Researcher: The target is a WYL domain-containing protein from Methanobacterium: MKNVICSAIQSKKMIKFNYEDSARVAEPYCYGESKTGNEFLRAFQVKGKSKSGKPVGWKLFRASKIKSVAVTDKYFVIGHHYSKEPVIKNSHCCIKL

The starting antibody Fv, numbered sequentially along each chain, is: VH: EVQLVQSGGGLVQPGRSLRLSCTASGFTFSSYGMSWVRQAPGKGLEWVGFIRSKFEGGTTEYAASVKGRFTISRDDSKSIAYLQMNSLKTEDTAVYYCTRGITKLDYWGQGTLVTVSS VL: DVVMTQSPLSLPVTPGEPASISCRSSQSLLKSDVLNYLDWYLQKPGQSPQLLIYLASNRESGVPDRFSGSGSGTDFTLKISRVEAEDVGVYYCMQHVQGFPYTFGPGTKVDIK

Modeller: All structures and binding outcomes discussed here are computed, not measured.

Researcher: Does combining VH S31P, Y32F and S53G help or hurt?

Modeller: It is predicted to hurt badly. In the starting design, VH S31 rests against target V4 and hydrogen-bonds to the backbone of V69 and V71. VH Y32 hydrogen-bonds to target S7 and touches V71, while VH S53 grazes target A70. The variant cannot be placed reliably. Losing the hydroxyls at VH 31 and 32 may matter, but no single mutation can be blamed.

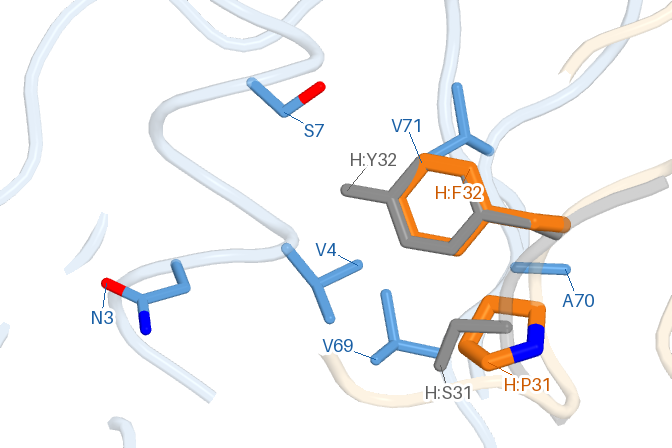
VH S31P and Y32F overlaid on the earlier pose near target V4, S7, V69 and V71, with old side chains gray, new ones orange and target residues blue. Dashes in these pictures mark polar contacts in a single prediction; only those that persist from model to model count as bonds in the text.

Researcher: Is the VL H96Y variant a stronger or weaker binder than the running best?

Modeller: Much weaker, by prediction. VL H96 lies against target Y75, and with tyrosine there is no dependable binding pose. The larger ring may not fit beside Y75.

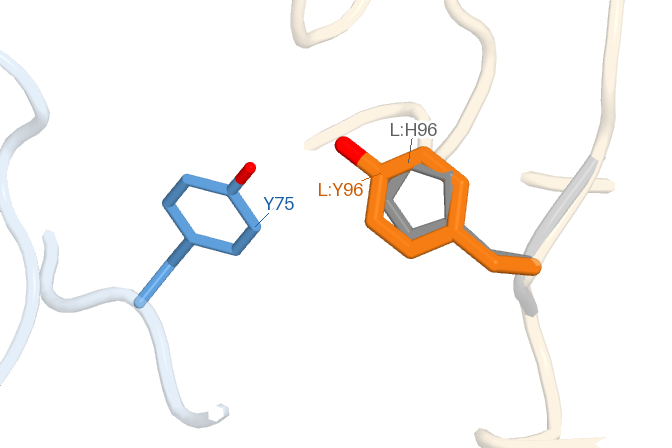
VL H96Y overlaid on the earlier pose, beside target Y75.

Researcher: Does VL L55E strengthen binding to the target?

Modeller: No, predicted binding gets far weaker. VL L55 also contacts target Y75, and the variant's placement is uncertain. A charged carboxylate is probably a poor substitute for a nonpolar side chain against that ring.

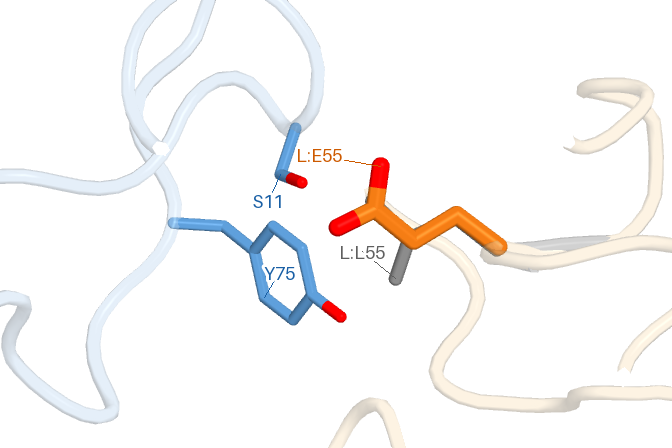
VL L55E overlaid on the earlier pose, near target S11 and Y75.

Researcher: Is binding diminished in the VH S53D variant?

Modeller: Yes, sharply diminished in the prediction. The serine only brushes target A70, so little direct contact is at stake, yet no clear pose emerges. Perhaps this spot cannot accommodate extra bulk or charge.

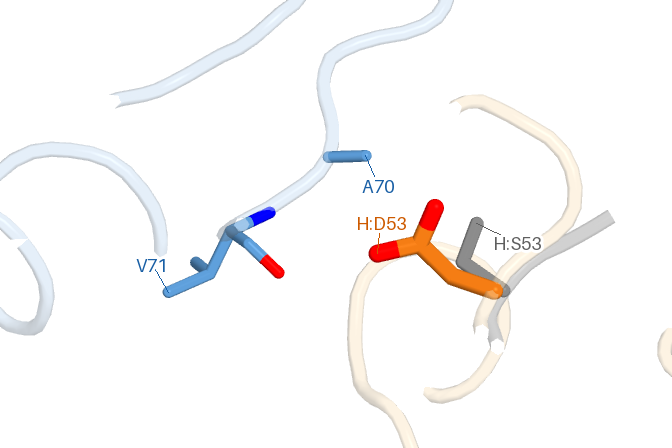
VH S53D overlaid on the earlier pose, near target A70 and V71.

Researcher: Does VL L35F reduce affinity for the target?

Modeller: Yes, computed affinity seems to fall steeply. VL L35 sits against target V77, whereas the variant has no trustworthy pose. Both side chains are hydrophobic, which suggests that the ring's size or shape is the problem.

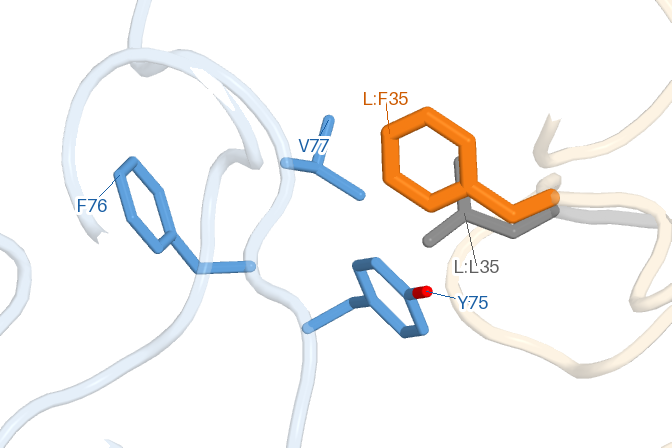
VL L35F overlaid on the earlier pose, near target Y75, F76 and V77.

Researcher: Claim: the VH K104L variant is a better binder than the running best. Agree or disagree?

Modeller: Disagree; it is expected to bind far worse. VH K104 lies along target S11 and hydrogen-bonds to it. With leucine the binding mode is unresolved, so a long side chain with a polar tip may suit this spot better than a branched, greasy one.

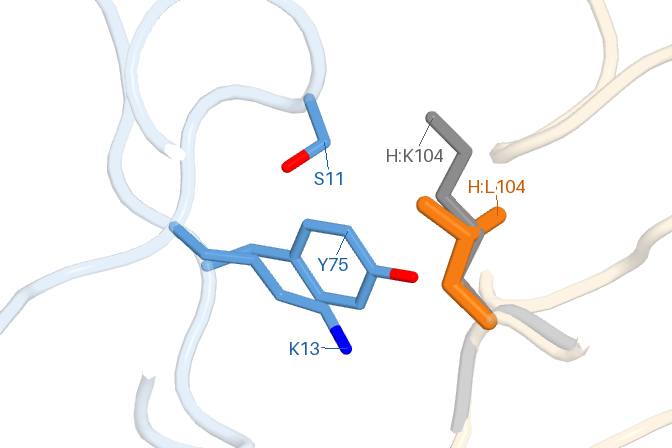
VH K104L with target S11, K13 and Y75.

Researcher: Does VH S31W help or hurt?

Modeller: It hurts predicted binding. Serine fits against target V4 while bonding to the backbone of V69 and V71. The tryptophan variant has no convincing pose, plausibly because the indole is too large for such a close approach.

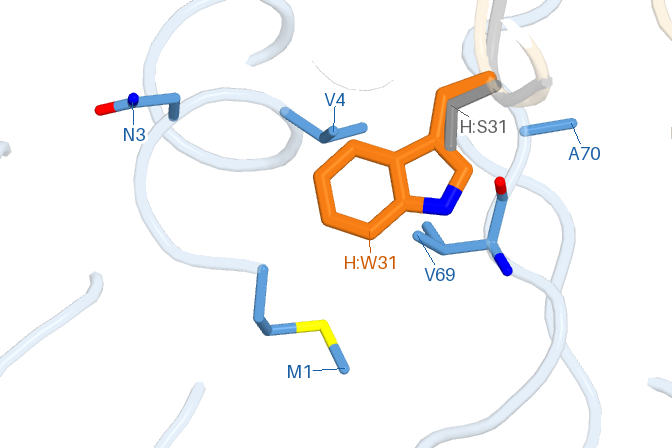
VH S31W overlaid on the earlier pose, near target N3, V4, V69 and A70.

Researcher: Is the VL Y54V variant stronger or weaker than the running best?

Modeller: Stronger, as modelled, and it becomes the running best. This framework position gives up a hydrogen bond to the backbone of target Q10 and contact with S11, and the valine meets target Y75 instead. Nonpolar contact with that ring may explain the gain, though other things shift too. VH E56 replaces VH F55 against target A70, VH K104 loses its packing against target S11, and VL H96 leaves target Y75.

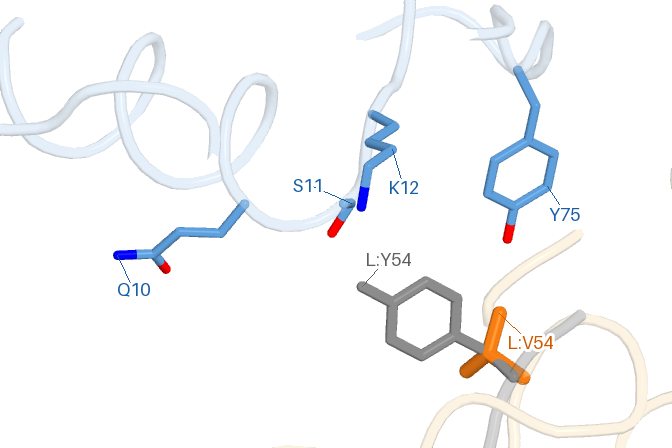
VL Y54V with target Q10, S11 and Y75.

Researcher: Does VH T103D, together with VL V54Y and F100Y, strengthen binding?

Modeller: No, modelled binding gets weaker. VH D103 turns a hydrogen bond with target K13 into a salt bridge. Restored VL Y54 trades target Y75 for Q10 and S11, and VL 100 makes no lasting contact with either side chain. Elsewhere, VH F55 takes target A70 back from VH E56, VH K104 regains its packing against target S11, and VL Y37 meets target Y75. These contacts do not show which mutation is costly.

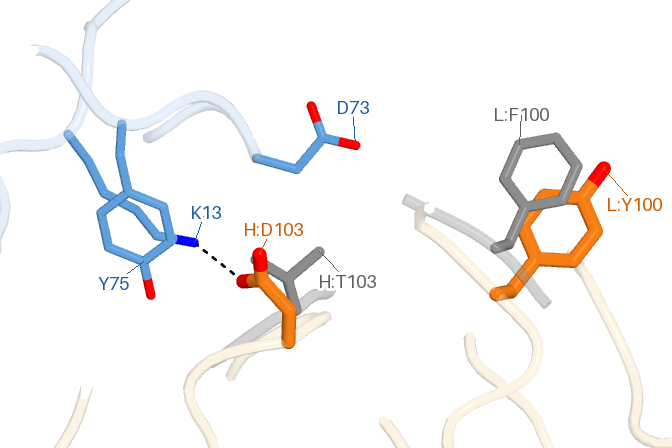
VH T103D and VL F100Y with target K13, D73 and Y75.

Researcher: Is binding diminished with VH T103D alone?

Modeller: No; it is predicted to be enhanced, and the mutation joins VL Y54V in the running best. Threonine's hydrogen bond to target K13 becomes a salt bridge, with no contact changes elsewhere. Pairing the lysine with a negative charge is the likely benefit, which points to the VL mutations as the previous variant's problem.

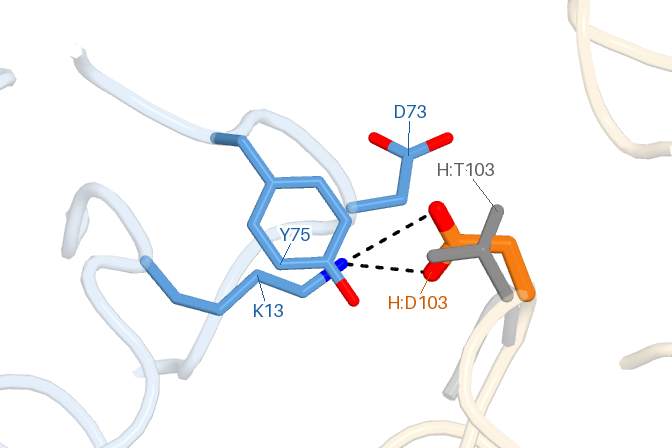
VH T103D with target K13, D73 and Y75.

Researcher: Does VH S31P by itself reduce affinity?

Modeller: Yes, predicted affinity drops greatly. Serine's contacts with target V4, V69 and V71 give way to an undetermined pose. Proline removes the hydroxyl and constrains the loop, and either could spoil the pairing with the target backbone.

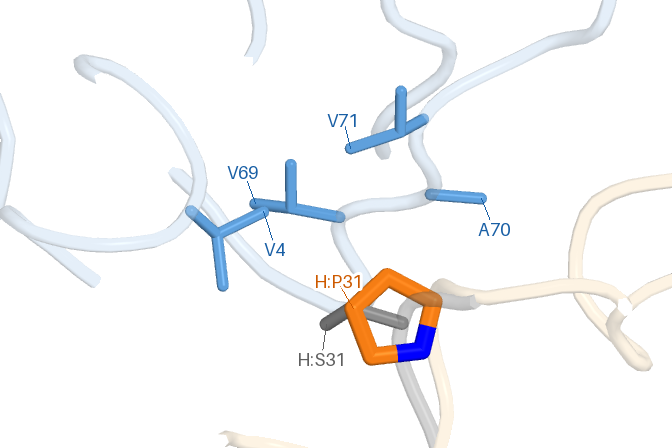
VH S31P overlaid on the earlier pose, near target V4, V69 and V71.

Researcher: Claim: the variant with VH S31N, R52L and F55Y binds better than the running best. Agree or disagree?

Modeller: Disagree; computed binding is far worse. Besides altering VH S31, it removes the charge that pairs VH R52 with target D73. It also changes VH F55, which touches target S68 and bonds through its backbone to target K16. With three mutations and no reliable pose, the cause stays open.

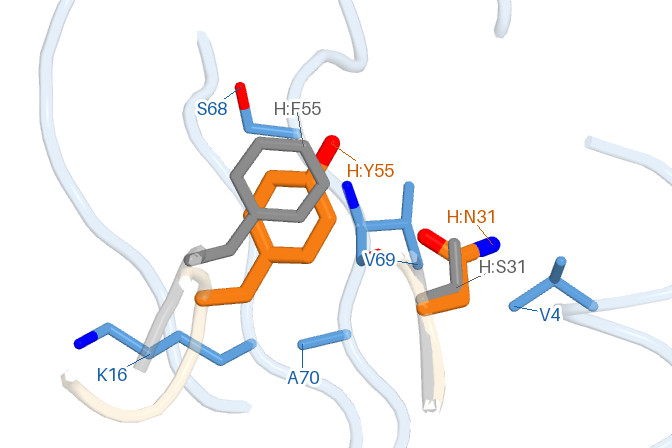
VH S31N and F55Y overlaid on the earlier pose, near target V4, K16, S68 and V69.

Researcher: Does VL F100Y alone help or hurt?

Modeller: It hurts severely in the prediction. VL F100 has no persistent target contact, yet adding a hydroxyl leaves the complex without a dependable pose. The contacts do not explain this.

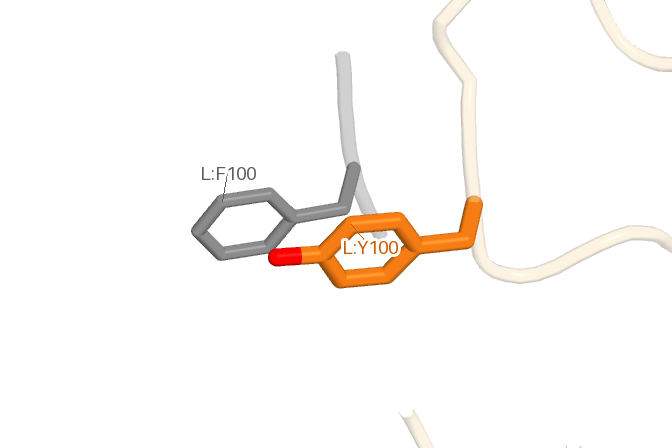
VL F100Y, with no target residue close enough to be drawn.

Researcher: Is the variant with VL V34T, V54Y and L55V stronger or weaker than the running best?

Modeller: Stronger, by prediction, and all three are carried forward. VL T34 just reaches target V77, where valine made no stable contact. VL Y54 keeps target Y75 and adds S11, VL V55 stays on target Y75, and VL L35 now reaches that ring too. VH K104 exchanges its hydrogen bond to target S11 for packing. The smaller residue at VL 55 may let its neighbours close around target Y75, but no variant isolates that effect.

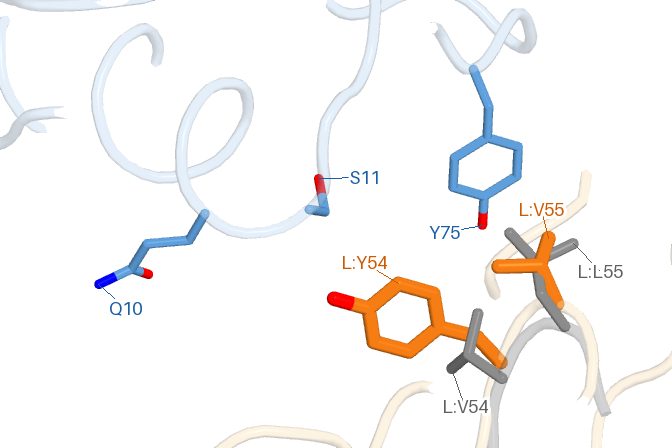
VL V54Y and L55V with target Q10, S11 and Y75.

Researcher: Does VH F55P strengthen binding?

Modeller: No, binding is expected to get much weaker. Phenylalanine's contact with target S68 and its backbone hydrogen bond to target K16 both disappear. Proline touches target A70 instead, and VH E56 loses that contact. The rigid, smaller residue probably reshapes this loop.

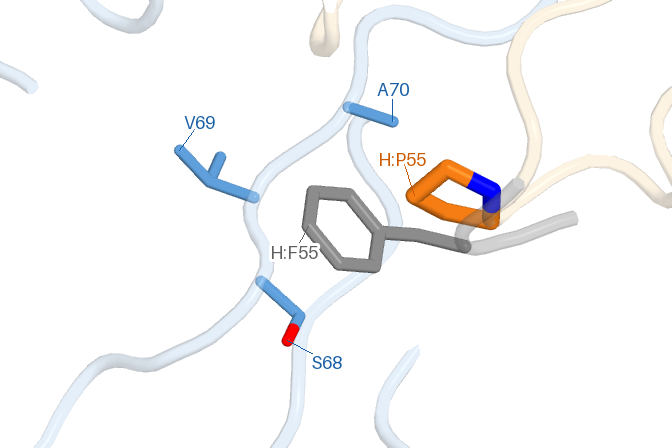
VH F55P with target S68, V69 and A70.

Researcher: Is binding diminished in the VL Y102P variant?

Modeller: Yes, modelled binding is diminished. Tyrosine only skims target D73, and proline makes no consistent contact. Target A70 also passes from VH E56 to VH F55. So little is lost directly that the cost may lie in the shape of CDR-L3.

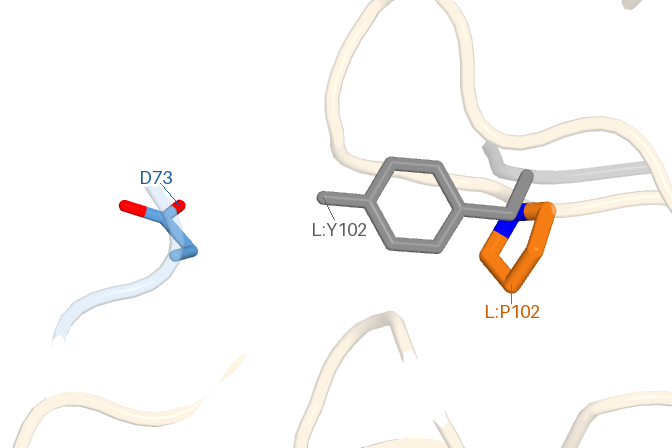
VL Y102P with target D73.

Researcher: Does VH R52K reduce affinity?

Modeller: No, predicted affinity seems steady, and the running best keeps arginine. The salt bridge to target D73 dwindles to a glancing contact with lysine. That bridge therefore appears dispensable, at least while a positive charge remains nearby.

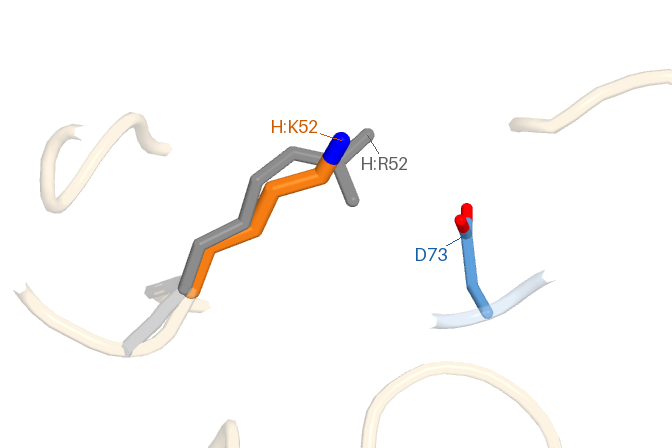
VH R52K with target D73.

Researcher: Which design is best overall?

Modeller: The one carrying VH T103D, VL V34T and VL L55V, with VL 54 back to its original tyrosine. It is predicted to bind far better than the start, with a confidently modelled interface: VH: EVQLVQSGGGLVQPGRSLRLSCTASGFTFSSYGMSWVRQAPGKGLEWVGFIRSKFEGGTTEYAASVKGRFTISRDDSKSIAYLQMNSLKTEDTAVYYCTRGIDKLDYWGQGTLVTVSS VL: DVVMTQSPLSLPVTPGEPASISCRSSQSLLKSDTLNYLDWYLQKPGQSPQLLIYVASNRESGVPDRFSGSGSGTDFTLKISRVEAEDVGVYYCMQHVQGFPYTFGPGTKVDIK

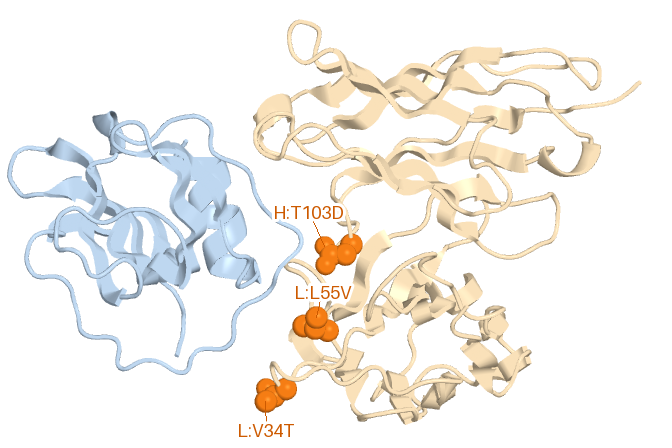
The final complex, with the target pale blue, the binder pale orange and side chains that differ from the start as orange spheres.

Researcher: What does this target want from a binder?

Modeller: The predictions favor an aspartate at VH 103 to pair with target K13, and nonpolar or aromatic packing around target Y75 from VL L35, Y37, Y54 and V55. They favor a small serine at VH 31 against the target backbone at V69 and V71, with VH T28 on target V4 and VH Y32 bonding to target S7. They also favor keeping VH F55 by target S68, VH K104 by target S11, and arginine or lysine at VH 52 near target D73.

They argue against proline at VH 31, VH 55 or VL 102, acids at VH 53 or VL 55, and leucine at VH 104. Larger side chains fare poorly at VH 31, VL 35 and VL 96, as does tyrosine at VL 100, even though that position has no lasting contact with the target.